# Mutations in a nanobody designed against a Rieske domain-containing protein

The target was a Rieske domain-containing protein from Alphaproteobacteria.

Target sequence: MAWHAVAKAEDVAEGTVRAASAAGIMLALYRIDGAFYATSDVCTHAFALLSDGYLDGDCIECPIHQALFHVPTGEVRSEPASVPLKTYPIRLEGDTLMVEIAED

Starting nanobody (VHH), numbered sequentially along the chain: QVQLQESGGGLVQAGGSLRLSCAASGNTSIIDRMGWYRQAPGKEREFVAGIRGGEPDYADSVKGRFTISRDNAKNTVYLQMNSLKPEDTAVYYCAAFEDPRGYFYWGQGTQVTVSS

The predicted pose of the binder on its target:
């Protein structure tokens, strides 16, 4: 397990989702009510990136089939998805967001 | 690791057709999903089409005009692009997603230019 710098906090605006990457993993970064979250950027149902989707409160909507996922937990909130998103620990160090990713 | 090589881009008049190819090499048995993204000048990258287990998905802007297919024996995906519009002008990137590790692979891109 290793921590990776993925973005500056100022680049992830409140109520938005941003694409990032680390260690070959595509990540979606979120700022919701002042807290930061990270999930896989790849929708579990289709070949879509959640950073291209629509954040509504604490749920992210996949842009292709409108599957909803709860961002803090990765839980599925609507069909057609049936597999939760992978979530990643995230923390702020200074002005930099750090995400923990498993090493090979 | 996986390498992706696109081909088939070029210049075409509006209403014309192109067929893009993307050959995957390396450890291709772990690839779960493949697809195409595109990025026009000054715009963010956007999803075009994807395929998983023989099931295609398309962006609304290309439905009915583009067709994605996959030849598993050749580890190659194709994008048949018909009724092309100037708005389809972009660099088209092949992409692949690996399960279970979650790695995402991009090709280097191929330019498609549709003149009016």
């Amino acid at each position: 397990m290793a921590w990776h710098a993925v973005a500056k906090a100022e680049d992830v605006a409140e109520g938005t989702v941003r694409a990032a990457s680390a260690a070959g993993i595509m990540l979606a970064l979120y700022r919701i009510d002042g807290a930061f979250y990270a999930t896989s950027d790849v929708c579990t149902h289709a070949f879509a990136l959640l950073s291209d989707g629509y954040l509504d409160g604490d749920c992210i909507e996949c842009p292709i089939h409108q599957a909803l996922f709860h961002v803090p937990t990765g839980e599925v909130r609507s069909e057609p998805a049936s597999v939760p998103l992978k979530t990643y620990p995230i923390r702020l160090e200074g002005d930099t967001l750090m995400v923990e990713i498993a090493e090979d | 690791q996986v390498q992706l090589q696109e081909s088939g881009g070029g210049l075409v008049q509006a209403g014309g057709s192109l067929r893009l190819s993307c050959a995957a090499s390396g450890n291709t048995s772990i690839i779960d999903r493949m697809g195409w993204y595109r990025q026009a000048p000054g715009k963010e990258r956007e999803f075009v089409a994807g395929i998983r287990g023989g099931e295609p998905d398309y962006a609304d802007s290309v439905k009915g005009r583009f067709t994605i297919s996959r030849d598993n024996a050749k580890n190659t995906v194709y994008l048949q692009m018909n009724s092309l519009k100037p708005e389809d002008t972009a660099v088209y990137y092949c992409a692949a997603f690996e399960d279970p590790r979650g790695y995402f692979y991009w090709g280097q891109g191929t330019q498609v230019t549709v003149s009016s």

All structures and changes in binding described here were predicted by computation, and none was measured.

## Trial 1: G35M and D57Y

Together, G35M in CDR1 and D57Y in CDR2 were predicted to weaken binding relative to the starting design, which remained the template. There, binder G35 grazed target F47, while binder D57 lay against target I64 and hydrogen-bonded to target H65. The variant could not be placed reliably on the target, so its contacts were unknown. Either larger side chain may have crowded the interface.

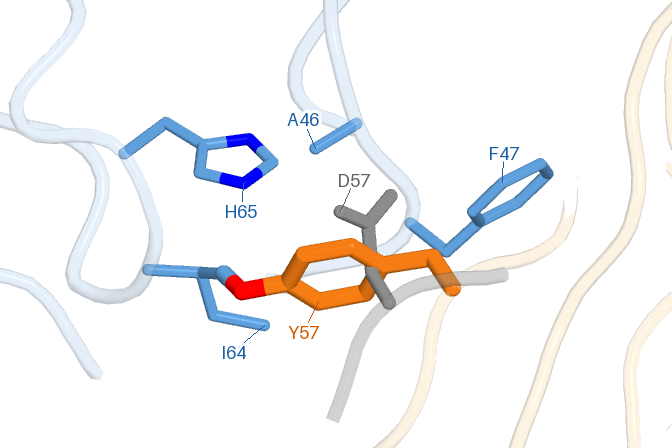
Binder D57Y, with the old side chain in gray, the new one in orange, and target A46, F47, I64 and H65 in blue. The close-ups each come from a single predicted structure, whose polar contacts are dashed; only those that persist from model to model count as bonds in the text.

## Trial 2: M34F and G35E

The CDR1 pair M34F and G35E was predicted to be very harmful. Both original residues had only marginal contact with target F47, and no dependable pose emerged for the variant. Glutamate may have put an unpaired charge beside that nonpolar ring, or phenylalanine may have disturbed the nanobody's own packing.

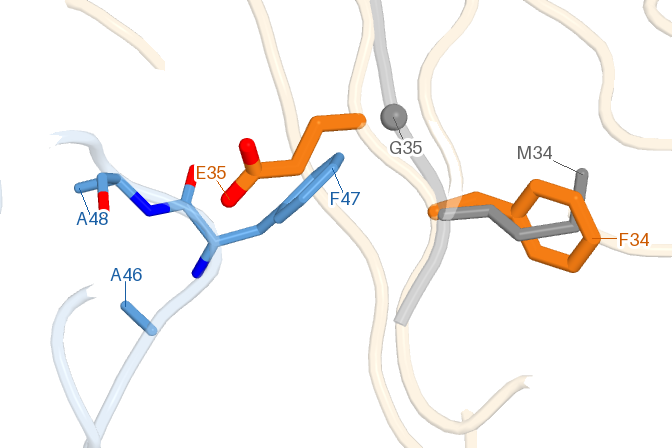
Binder M34F and G35E, with the variant laid onto the template's pose, near target A46, F47 and A48.

## Trial 3: R33Y and F97W

The variant carrying R33Y in CDR1 and F97W in CDR3 was inferior by the score. In the template, R33 hydrogen-bonded to the backbone of target C43 and rested on target F47, while binder F97 covered target V42 and F47. Aromatic side chains can suit such a hydrophobic patch, but the variant's placement was too uncertain to show how these fitted.

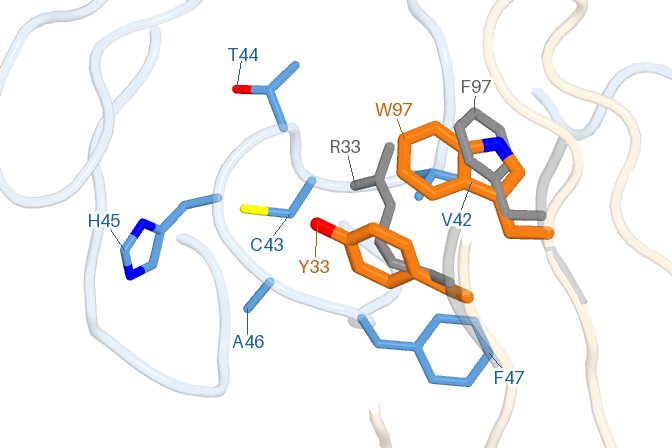
Binder R33Y and F97W beside target V42, C43, T44, H45, A46 and F47.

## Trial 4: R33N

R33N alone was predicted to strengthen binding greatly, and the variant became the template. Asparagine kept the contact with target F47 but gave up the hydrogen bond to the backbone of target C43. Binder R52 took over that bond and gained packing against target T44 and H45. The short, neutral residue probably relieved crowding or repulsion between the arginines, letting R52 settle onto the target loop.

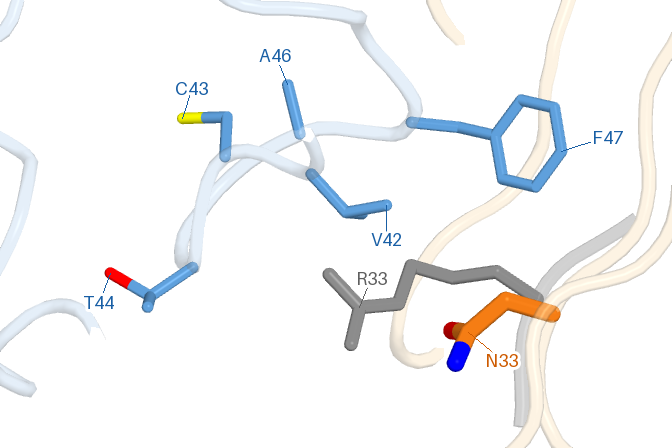
Binder R33N with target V42, C43, T44, A46 and F47.

## Trial 5: Y103K

In CDR3, Y103K was predicted to be harmful and was not kept. The tyrosine had lain against target G24, I25 and D104, hydrogen-bonding to the last. Lysine still touched target G24, and it formed a salt bridge with target D104 and a hydrogen bond to the backbone of target A23. In this template, those polar contacts apparently did not repay the loss of the ring's packing.

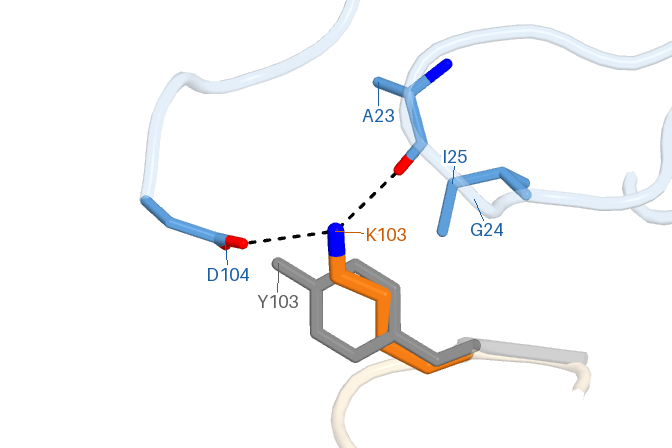
Binder Y103K with target A23, G24, I25 and D104.

## Trial 6: F97H

F97H was predicted to weaken binding sharply. Histidine touched target V42 and F47 just as phenylalanine had, but binder R52 lost its packing against target H45 and F47. A more polar ring may have suited the hydrophobic patch poorly and unsettled the neighboring contacts.

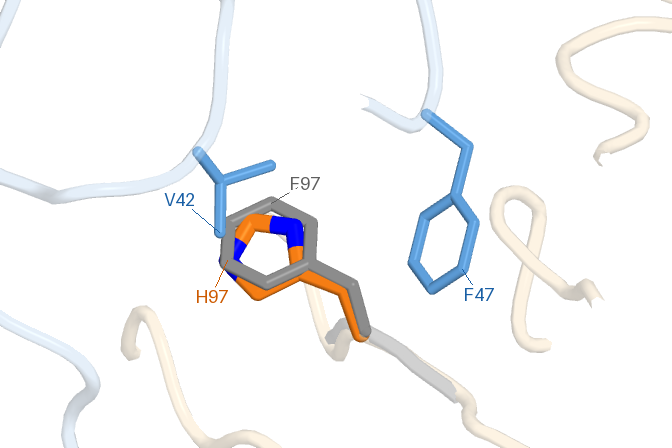
Binder F97H next to target V42 and F47.

## Trial 7: F97V and Y103N

Combining F97V with Y103N gave a design far inferior by the score. The template's F97 had contacted target V42 and F47, and its Y103 had contacted target G24, I25 and D104. The variant had no trustworthy pose. Shrinking both aromatic residues plausibly removed too much packing surface, although their separate costs were unknown.

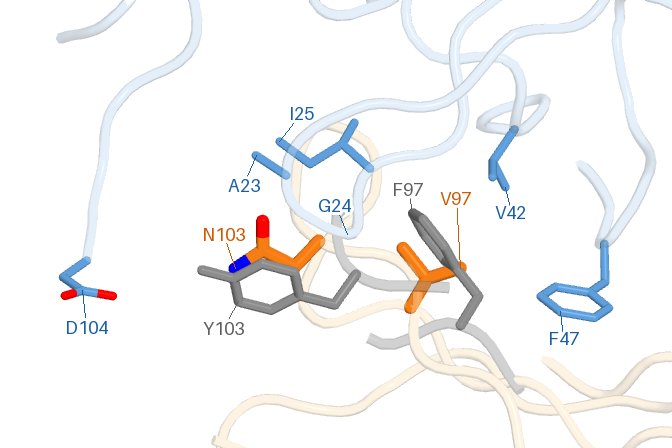
Binder F97V and Y103N among target A23, G24, I25, V42, F47 and D104.

## Trial 8: R52L

The CDR2 mutation R52L was predicted to be highly harmful. Arginine had hydrogen-bonded to the backbone of target C43 and T44 and stretched along target T44, H45, A46 and F47. With leucine, the complex could not be modelled confidently. Leucine is shorter and its side chain cannot donate hydrogen bonds, which suggested that this loop favored arginine's reach and polar tip.

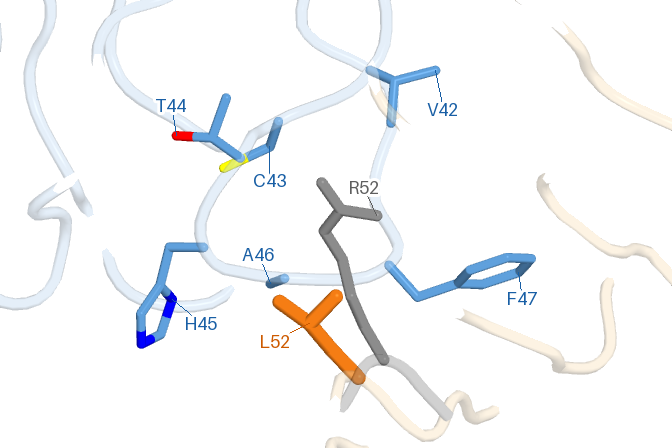
Binder R52L alongside target V42, C43, T44, H45, A46 and F47.

## Trial 9: R101K and G102Q

The adjacent CDR3 mutations R101K and G102Q were predicted to be helpful, and both entered the template. Binder R101 had formed a salt bridge with target D104, whereas K101 only brushed target I25. Binder G102 had scarcely reached target G24, I25 and M26, but Q102 packed against target I25 and K86 and hydrogen-bonded to target S40. The glutamine's contacts may have outweighed the lost salt bridge, though neither mutation was tested alone.

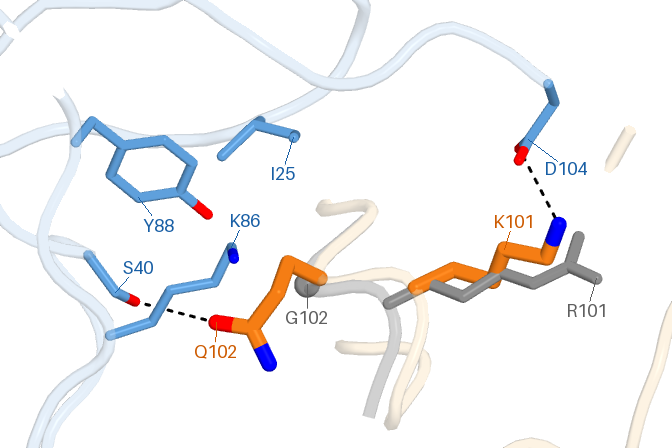
Binder R101K and G102Q with target I25, S40, K86, Y88 and D104.

## Trial 10: N33D and Y103R

N33D with Y103R was predicted to weaken binding substantially. Binder D33 kept the contact with target F47 but brought a negative charge beside the ring. Binder R103 touched only target G24, losing tyrosine's contact with target I25 and its hydrogen bond to target D104. Elsewhere, binder R52 gained a hydrogen bond to the backbone of target H45 and left target F47, which binder F97 now contacted. Either new charge, or the lost contacts, could have been responsible.

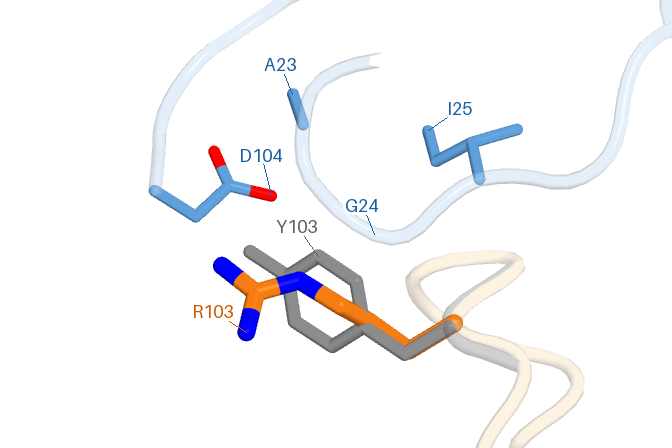
Binder Y103R near target A23, G24, I25 and D104.

## Trial 11: K101R and Y103R

With K101R and Y103R, the design was far inferior by the score. The template's K101 had made little contact, while its Y103 lay against target G24 and I25 and hydrogen-bonded to target D104. No reliable pose was obtained. Earlier templates had accommodated R101, and both variants containing R103 fared badly, so Y103R was the likelier cause, although it was never isolated.

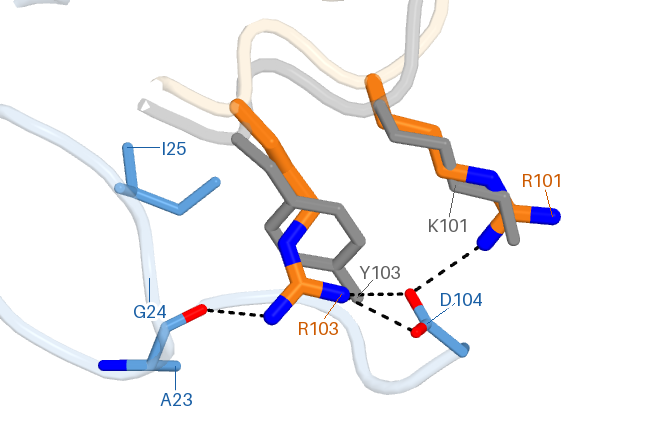
Binder K101R and Y103R with target A23, G24, I25 and D104.

## Trial 12: G35W and F97M

G35W and F97M together were predicted to be severely harmful. Binder G35 had sat at the edge of target F47, and binder F97 against target V42. The variant's contacts could not be assigned with confidence. As with methionine and glutamate, there may have been no room for tryptophan at binder position 35, but each of those replacements came with a second mutation.

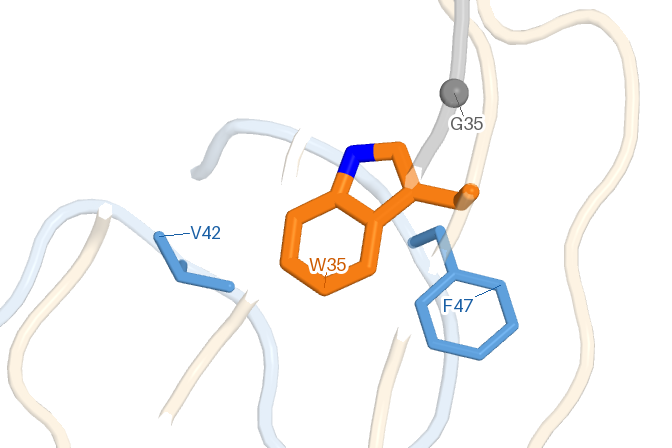
Binder G35W beside target V42 and F47.

## Trial 13: F104H

The CDR3 mutation F104H was predicted to weaken binding markedly. Phenylalanine had nestled against target M26, V42, F47 and L49, with a backbone-to-backbone hydrogen bond to target G24. Of these contacts, histidine retained only M26. Target F47 also lost contact with binder R52 and gained it with binder F97. The smaller, more polar ring seemed unable to span this hydrophobic surface.

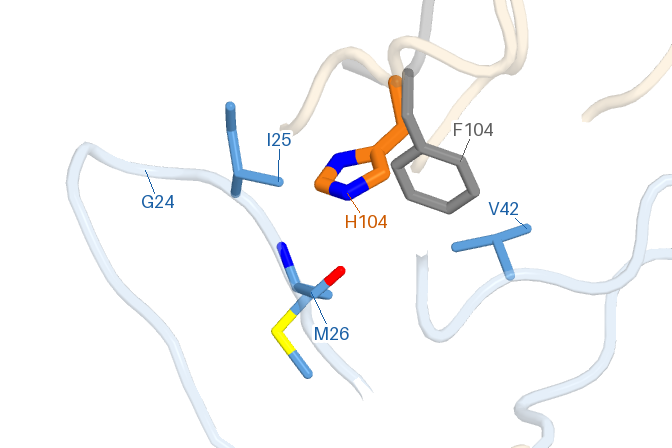
Binder F104H, with the old binder laid onto the new pose, near target G24, I25, M26 and V42.

## Trial 14: F104L

F104L was far inferior to the template by the score. No convincing pose showed whether leucine preserved phenylalanine's contacts with target G24, M26, V42, F47 and L49. Taken with F104H, this suggested that neither hydrophobicity nor a ring was sufficient, and that the site favored a large, mostly nonpolar aromatic group.

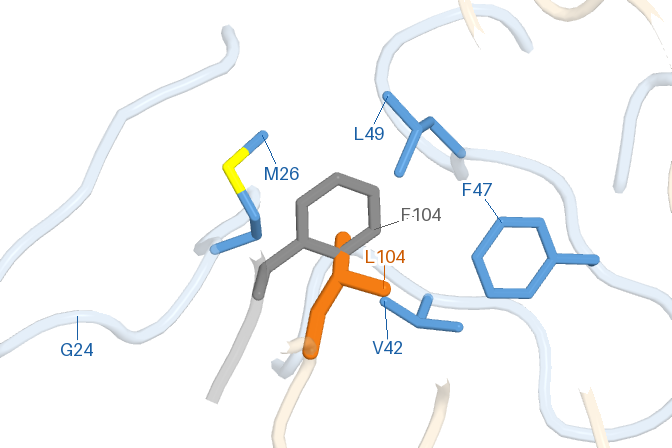
Binder F104L with target G24, M26, V42, F47 and L49.

## Trial 15: Y103K and F104W

Y103K paired with F104W was predicted to strengthen binding, and both were carried into the template. Binder K103 kept the contact with target G24 and lost that with I25. It replaced tyrosine's hydrogen bond to target D104 with a salt bridge and also bonded to the backbone of target A23. Binder W104 preserved the backbone bond to target G24 and the packing against target M26, V42, F47 and L49. Because Y103K alone had been unfavorable, the broader tryptophan ring may have supplied the gain. However, binder positions 101 and 102 had changed since that trial, so neither mutation could be credited alone.

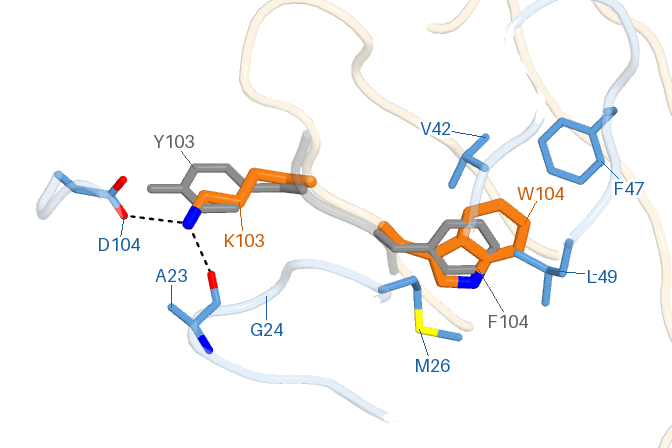
Binder Y103K and F104W among target A23, G24, M26, V42, F47, L49 and D104.

## Trial 16: D57N and W104F

The combination of D57N and W104F was predicted to be very harmful. Binder D57 had touched target I64 and hydrogen-bonded to target H65, whereas N57 lay against target A46, I64 and H65 without that bond. Binder F104 kept tryptophan's contacts except the one with target L49. Losing the hydrogen bond, reducing the hydrophobic coverage, or both could have explained the result.

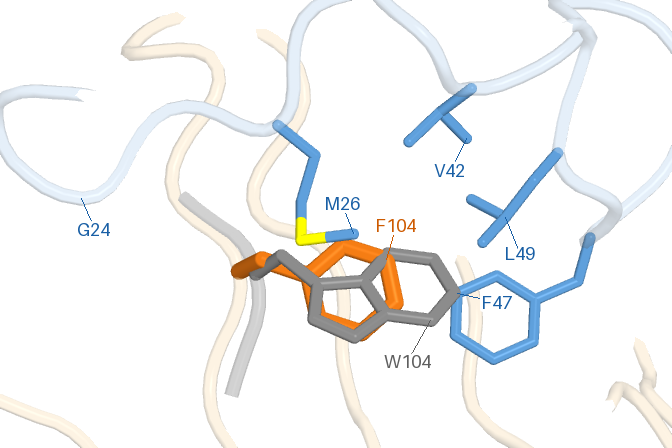
Binder W104F with target G24, M26, V42, F47 and L49.

## The final design and the target's preferences

The best design came from trial 15 and carried R33N, R101K, G102Q, Y103K and F104W. It was far superior to the start by the score, and its interface was modelled with confidence.

Final sequence: QVQLQESGGGLVQAGGSLRLSCAASGNTSIIDNMGWYRQAPGKEREFVAGIRGGEPDYADSVKGRFTISRDNAKNTVYLQMNSLKPEDTAVYYCAAFEDPKQKWYWGQGTQVTVSS

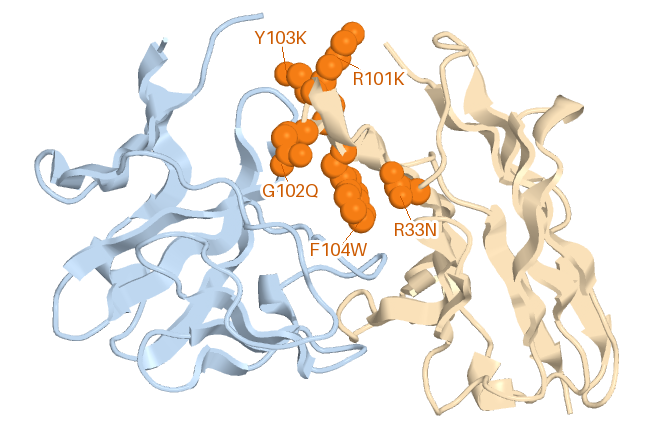
The whole final complex, with the target in pale blue, the binder in pale orange and side chains that differ from the start as orange spheres.

The predictions favored covering the target's hydrophobic surface at M26, V42, F47 and L49 with large aromatic residues, namely phenylalanine at binder position 97 and tryptophan or phenylalanine at 104. Binder Y37, F47 and A95 added packing but were never varied.

Along the target loop from C43 to F47, they favored arginine at binder position 52 to bond with the backbone, and a short, neutral asparagine at 33. The best design also paired binder D57 with target H65, binder Q102 with target S40, and binder K103 with target A23 and D104. Support for those polar residues came only from paired mutations, and K103 was unfavorable when introduced alone.

The predictions argued against histidine at binder position 97 or 104 and leucine at 52 or 104. Less directly, they disfavored arginine at binder position 103 and a bulky or charged side chain in place of binder G35.